The target is a putative pre-16S rRNA nuclease from Acidobacteriota.

Target sequence: MMGLDVGSKTIGVAVSDLLGYTAQGLQTIRRQNKRKDFESLAALIRDYSVREIIVGYPLQMSGAEGTQASKMQDFAEELRRKFKLPVHLWDERLSSAEANRVLRDSEMSIKRRGEVVDRLAAVLILQSFMRHRESQQR

Starting binder: SERERLRRELEEELKAAFRAVKFLIDVINEAIELAGGDVNDPETRLITATALPAIRETKSKMKEIRDRLRALQ

Backbone model:
């Protein structure tokens, strides 16, 4: 599994181990354009044998303007089309990723701290999804 | 054998779990460093408070993997 925290300037990335026990954060993708962003994701999907993608769905996007929620849904559909993999939108309110996103957006962080937050958010999103899936399989 | 294959898989999972814990600890240490060593910095405290439950969950999975390895001995 791969977890994504999609921001305007960066994409935070985490991957699970093969058996789905743990989530490991990876180097943040600095966004340039859709083609290059998807090339970076393709390399990670290949290298980590990703079979499933989880995309964080932040409360502020879903509750603020609808436009950001629509953009995230479009992004997820593009991933499904490009990679032919299942893509799940996951509500970040079920994890601590929302708190980290607010911290990143506050402009109180220096640039390097923001990159740390992005990597952490992706792990939190993926862990939250894995925990929920495990509870449903009991 | 199937037992030996499972043991090797669990050993690789344990390595992955260790890397996952190290990543989260490194996140905390980076946050402290960026704050000039100030552990009371509000952003550092929020990052730490957020990362600690994730570390705890990862260590719990690590223990689960170790228990399964022990059962194969």
């Amino acid at each position: 599994m791969m977890g994504l925290d999609v921001g305007s300037k960066t994409i935070g990335v985490a991957v699970s181990d093969l058996l789905g026990y743990t989530a490991q954060g990876l180097q943040t993708i600095r966004r340039q354009n859709k083609r290059k962003d998807f090339e970076s994701l393709a390399a990670l999907i290949r290298d980590y044998s990703v079979r499933e993608i989880i995309v964080g769905y932040p409360l502020q996007m879903s509750g603020a303007e609808g436009t950001q929620a629509s953009k995230m849904q479009d992004f997820a559909e593009e991933l499904r089309r490009k990679f032919k993999l299942p893509v799940h939108l996951w509500d970040e309110r079920l994890s601590s990723a929302e708190a980290n996103r607010v911290l990143r957006d506050s402009e109180m962080s220096i640039k390097r701290r923001g990159e740390v937050v992005d990597r952490l958010a992706a792990v939190l999103i993926l862990q939250s999804f894995m925990r929920h899936r495990e509870s449903q399989q009991r | 054998s199937e037992r030996e294959r499972l043991r090797r898989e669990l050993e690789e999972e344990l390595k992955a779990a260790f890397r996952a814990v190290k990543f989260l600890i490194d996140v905390i240490n980076e946050a402290i460093e960026l704050a000039g060593g100030d552990v009371n910095d509000p952003e550092t405290r929020l990052i730490t408070a957020t990362a600690l439950p994730a570390i705890r969950e990862t260590k719990s999975k690590m223990k689960e993997i170790r228990d399964r390895l022990r059962a194969l001995q």

All structures here are computed, and each verdict rests on a predicted interface score rather than a measured affinity.

## Variant 1: F23V

Binder F23, in helix 1, rests against target G25, R119 and V123. With valine there, the design is far inferior by the score, and no reliable complex emerges. A short, branched side chain probably cannot span the surface that the ring covers.

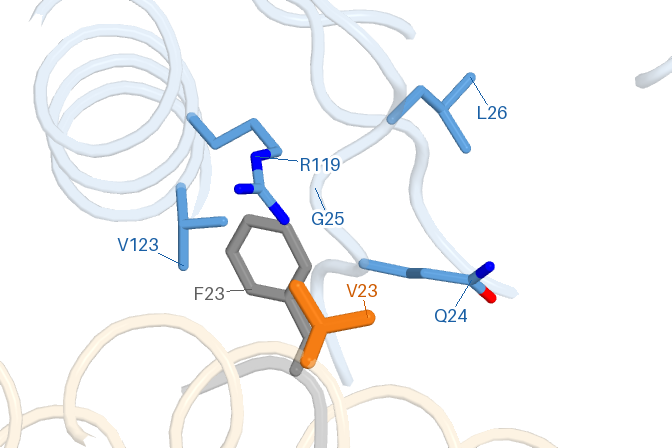
F23V near target G25, R119 and V123, with the old side chain gray, the new one orange and target residues blue. Dashes in these pictures mark polar contacts in a single prediction; only those that persist from model to model count as bonds in the text.

## Variant 2: E13K and E57D

In helix 1, E13 touches target L19 and the similarly charged D17. In helix 2, E57 meets target Q127 and forms a salt bridge with R131. The calculation strongly disfavors the pair, leaving the binding mode uncertain. Lysine would seem to complement D17, while aspartate may be too short for R131, but their effects cannot be separated.

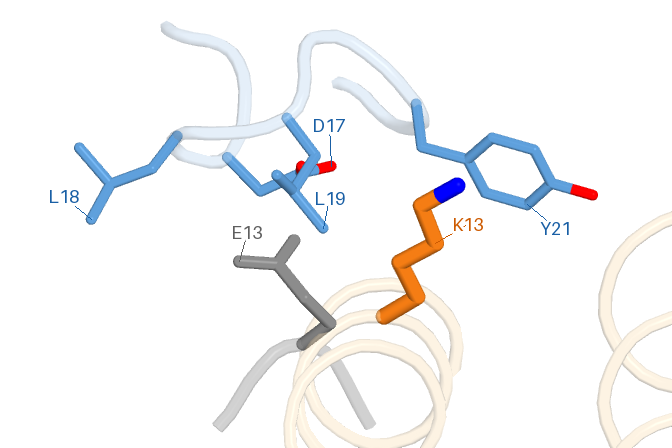
E13K near target D17, L18, L19 and Y21.

## Variant 3: A20W

The methyl group of A20, in helix 1, sits against target Q24. Tryptophan is predicted to be severely damaging. The binder no longer docks convincingly, most likely because the indole needs more room than this spot offers.

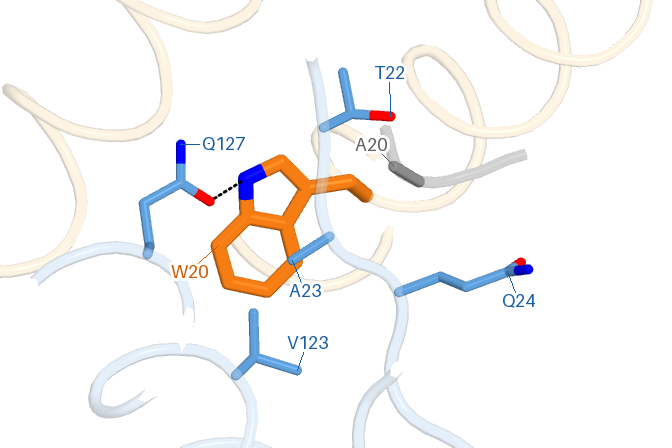
A20W near target T22, A23 and Q24.

## Variant 4: A16T and L24V

Both helix 1 residues only graze the target, A16 at D17 and T22, and L24 at L120 and V123. This variant underperforms badly in silico. The new side chains remain marginal, while binder T50 loses target L120 and binder K61 loses Y21. Both replacements are beta-branched and less suited to a helix, which might shift the binder, though the local contacts explain little.

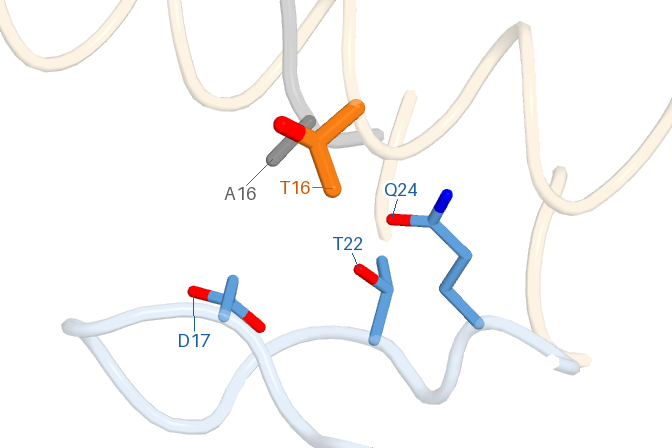
A16T near target D17, T22 and Q24.

## Variant 5: E30I and A54R

E30 in helix 1 lies against target V116 and pairs with R119, while the backbone of A54 in helix 2 hydrogen bonds to Q127. The double mutant is predicted to bind much worse, with no dependable placement. Isoleucine cannot keep the salt bridge, and arginine adds bulk at a close approach. Either could be responsible.

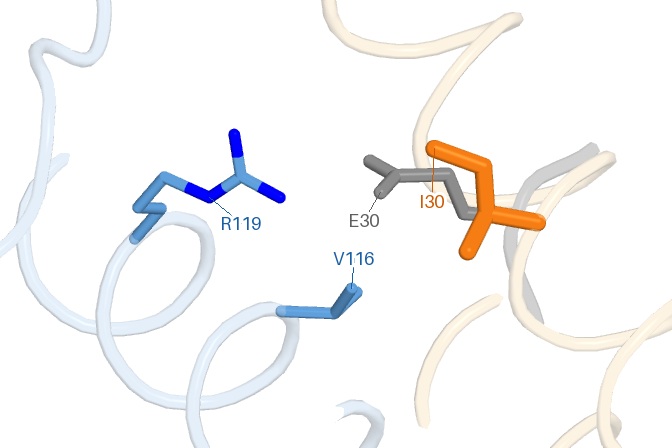
E30I, laid onto the earlier design's pose, near target V116 and R119.

## Variant 6: L46A and R68Y

In helix 2, L46 contacts target L103 and R68 hydrogen bonds to Y21. The mutations are predicted to be tolerated, with no gain to carry forward. A46 hardly reaches L103, Y68 finds no lasting partner, and binder E43 loses its hydrogen bond to S109. These interactions appear dispensable here.

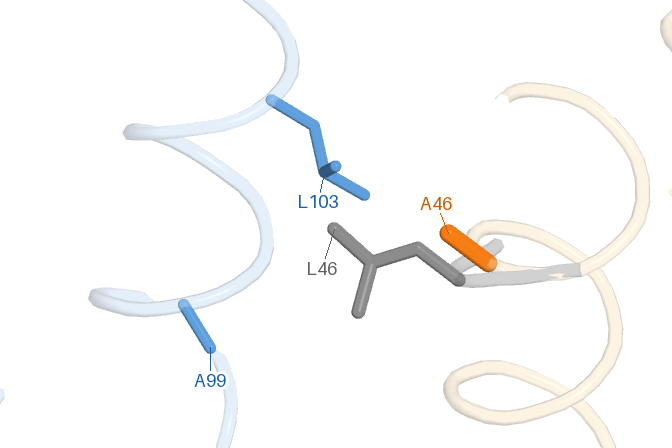
L46A near target A99 and L103.

## Variant 7: A16E and I47L

A16 lies at the fringe of target D17 and T22, and I47 in helix 2 nestles against L103 and V117. By the score this pair is greatly inferior, and its docking is unresolved. Glutamate may repel D17, or leucine may fit the hydrophobic patch less well despite matching isoleucine in size.

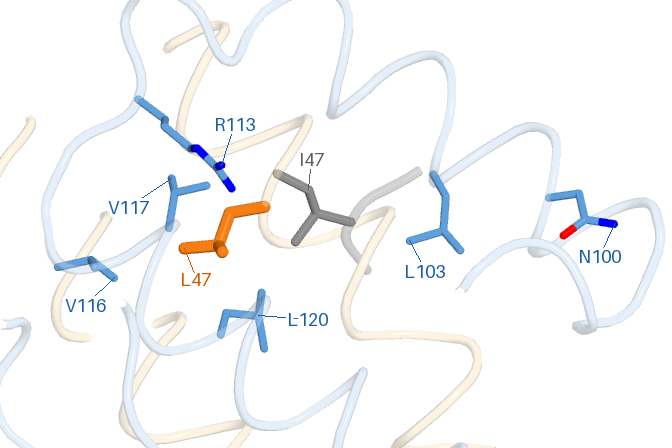
I47L near target L103, V117 and L120.

## Variant 8: F23M

Methionine replaces the binder phenylalanine that covers target G25, R119 and V123. The design is predicted to bind worse, though the drop is smaller than with valine. M23 keeps G25 but loses R119 and V123. Together, the two substitutions suggest that this site needs a broad side chain as well as a hydrophobic one.

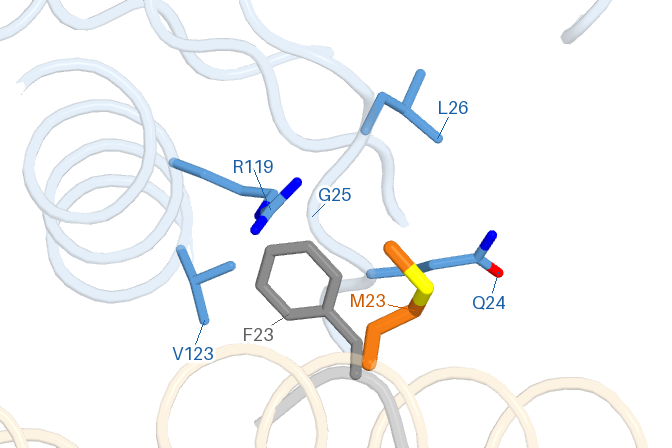
F23M near target G25, R119 and V123.

## Variant 9: E57N

This time E57, which touches target Q127 and pairs with R131, changes alone. Asparagine is disfavored by the calculation. It only brushes those residues, the salt bridge is gone, and binder T50 slips off L120. The position probably needs glutamate's charge, its reach or both, which also fits the variant containing E57D.

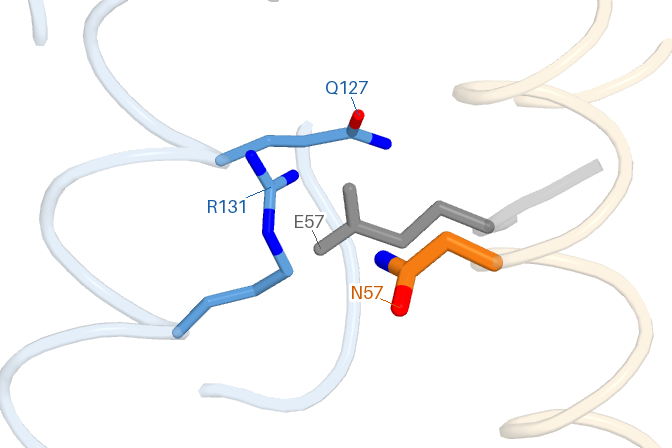
E57N near target Q127 and R131.

## Variant 10: A17G

A17 in helix 1 makes only glancing contact with target T22. Glycine outperforms it in silico, so this variant becomes the current lead. G17 is just as peripheral, and the contacts do not explain the gain. Removing the methyl may let the helix settle differently, even though glycine usually costs helix stability.

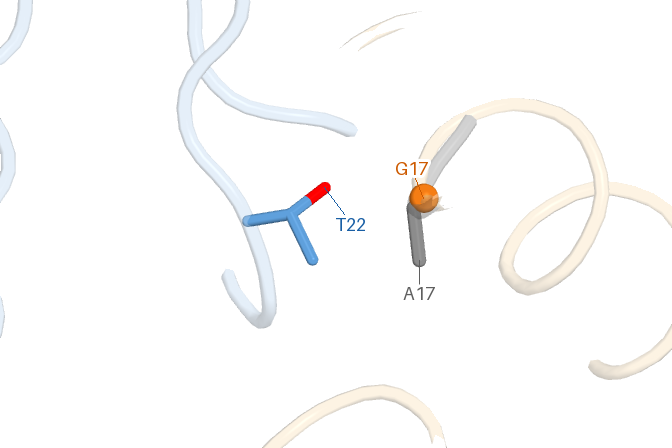
A17G near target T22.

## Variant 11: E13S and E43D

In the current lead, E13 touches target D17 and L19 and hydrogen bonds to the L19 backbone. E43, in helix 2, contacts L103, hydrogen bonds to S109 and forms a salt bridge with R113. The pair is predicted to be advantageous, and both mutations join A17G in the current lead.

S13 now hydrogen bonds to D17, and D43 keeps the S109 and R113 interactions while leaving L103. Binder E9 and L10 gain contact with target L19, and A16 with D17, although T50 loses N100 and L124. Shorter side chains may seat the helices better, but neither mutation can be credited alone.

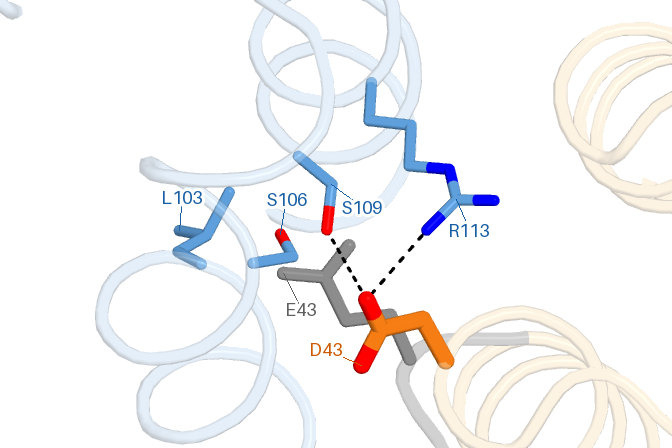
E43D near target L103, S106, S109 and R113.

## Variant 12: V27W and I65Y

V27 in helix 1 now only skims target V116 and L120, and I65 in helix 2 leans on Y21. These aromatic replacements are predicted to be highly damaging and yield no trustworthy complex. Crowding at either site is plausible.

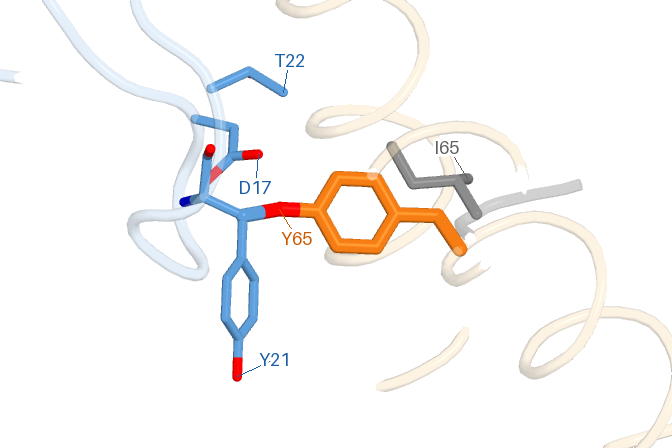
I65Y near target D17, Y21 and T22.

## Variant 13: R19L and T58D

R19 in helix 1 lies along target Q24 and hydrogen bonds to it. T58 in helix 2 touches T22 and hydrogen bonds to Q127. The score is essentially level, so the current lead stands. Binder L19 keeps the Q24 contact without the hydrogen bond, D58 retains both of threonine's partners, and D43 picks up target M108. Aspartate seems able to fill threonine's polar role.

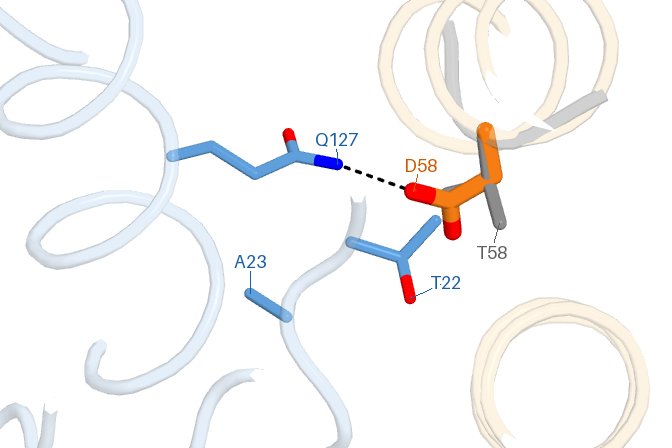
T58D near target T22, A23 and Q127.

## Variant 14: V27L and K61R

V27 sits loosely by target V116 and L120, while K61 in helix 2 touches Y21 and pairs with E134. The calculation is indifferent to these mutations, and neither is kept. L27 reaches V116, R119 and L120, and R61 retains the salt bridge while adding hydrogen bonds to the G20 and Y21 backbone. Extra contacts need not improve the prediction.

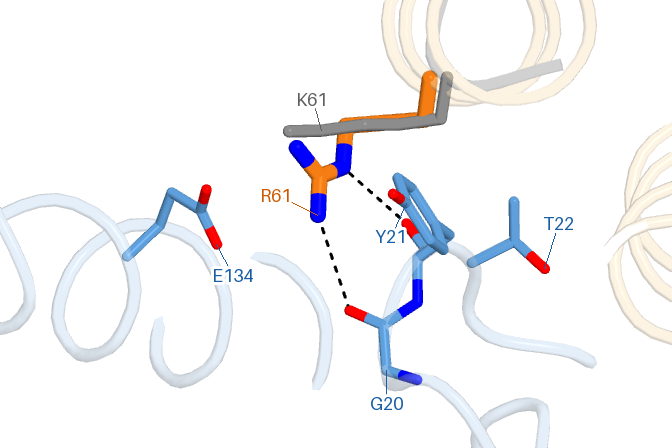
K61R near target G20, Y21 and E134.

## Variant 15: V27I and D41E

V27, at the edge of target V116 and L120, changes along with D41, a loop residue that forms a salt bridge with R113. This variant performs about as well as the current lead in silico and is set aside. I27 meets R119 and L120, E41 preserves the bridge, and binder E30 gains another with R112. The loop apparently accommodates either acid.

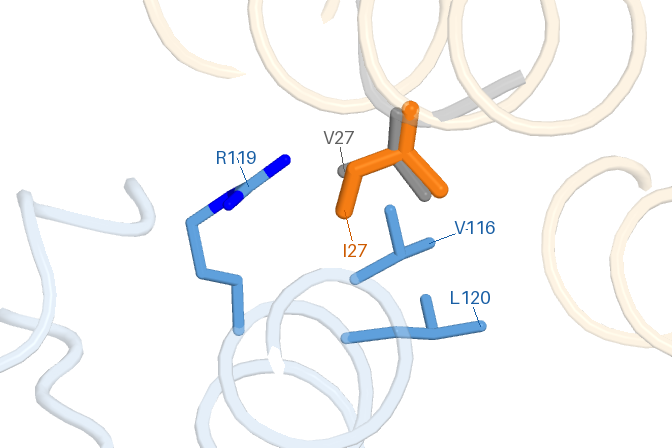
V27I near target V116, R119 and L120.

## Variant 16: L10A

L10, early in helix 1, rests on target L19. Alanine is predicted to be tolerated, leaving the current lead in place. A10 scarcely reaches L19, but binder S13 moves against it and E9 switches to L18. That rearrangement may offset the lost leucine contact.

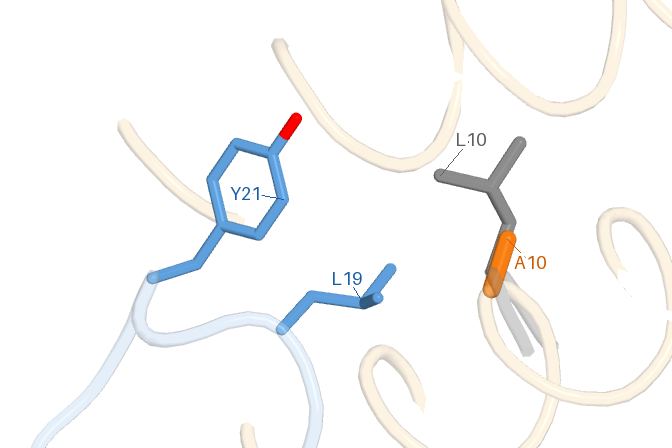
L10A near target L19 and Y21.

## Variant 17: A16S and L46A

In the current lead, A16 contacts target D17 and L46 contacts V102. Predicted binding is about the same, and the mutations are not retained. Both new residues touch the target only lightly, while binder T50 regains L124. L46 again looks dispensable, and position 16 accepts a small polar group in this pairing.

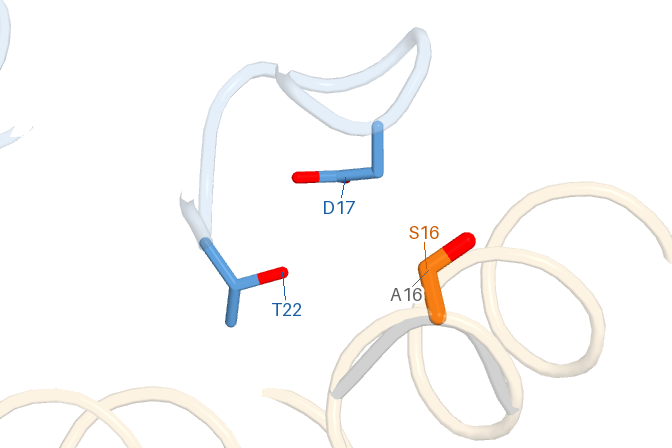
A16S near target D17 and T22.

## Variant 18: S13D and T50V

S13 hydrogen bonds to target D17, and T50 in helix 2 lies against L120. The variant is neither superior nor inferior by the score, so the current lead remains. D13 puts negative charge back beside D17 but hydrogen bonds to the L18 and L19 backbone. V50 contacts A99, L120 and L124, while binder R19 loses Q24. Gains and losses may cancel, so an acid at position 13 is not necessarily harmful.

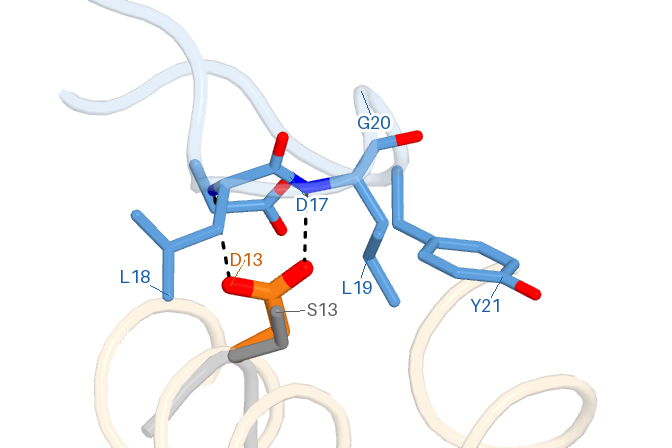
S13D near target D17, L18 and L19.

## Variant 19: V27I and A35S

Both residues are in helix 1, where V27 grazes target V116 and L120, and A35 grazes R113. The pair is predicted to be tolerated without displacing the current lead. I27 again meets R119 and L120, and S35 just brushes M108. Position 27 seems to have room for a slightly larger aliphatic residue, with no evident reward.

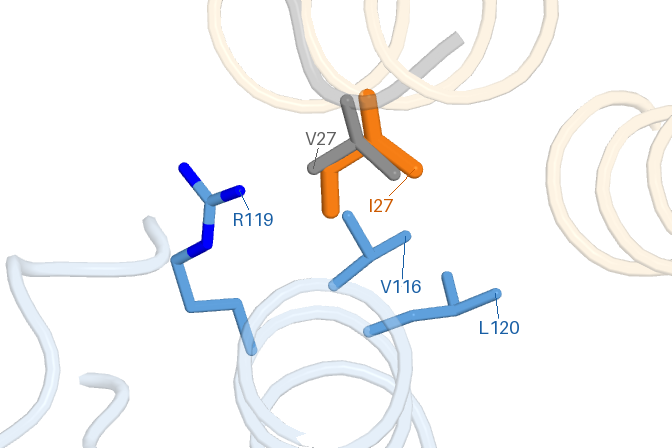
V27I near target V116, R119 and L120.

## What this target wants from a binder

The best design is variant 11, carrying E13S, A17G and E43D. It is far superior to the start by the score, and its interface is confidently predicted.

Final binder: SERERLRRELEESLKAGFRAVKFLIDVINEAIELAGGDVNDPDTRLITATALPAIRETKSKMKEIRDRLRALQ

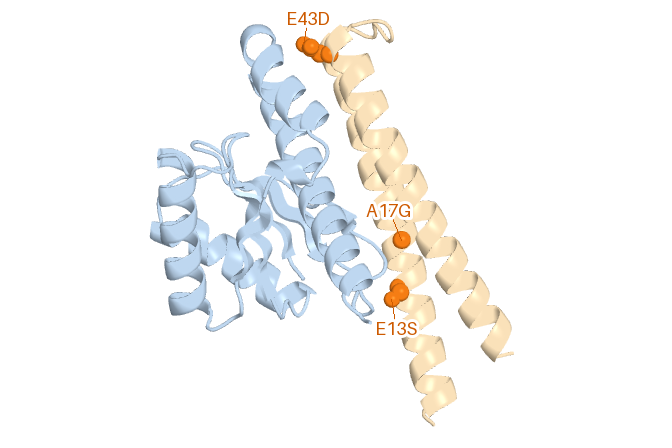
The final complex, with the target pale blue, the binder pale orange and side chains that differ from the start as orange spheres.

The predictions most clearly favor a broad aromatic at binder position 23, covering target G25, L26, R119 and V123, a small residue at 20 against Q24, and glutamate at 57 facing R131. They also favor glycine at 17 and the combination of serine at 13, bonded to target D17, with aspartate at 43, bonded to S109 and R113.

The modelled interface also uses acids at binder positions 30 and 41 for target R119 and R113, a base at 61 for E134, and a hydrogen-bonding side chain at 58 for Q127. Positions 10 and 46 tolerate alanine, and 27 accepts valine, leucine or isoleucine.

The calculations argue against shrinking F23, putting bulk at A20 or trading E57 for a short, neutral residue. They also disfavor E13K with E57D, A16T with L24V, E30I with A54R, A16E with I47L, and V27W with I65Y, although these mutations were assessed only in pairs.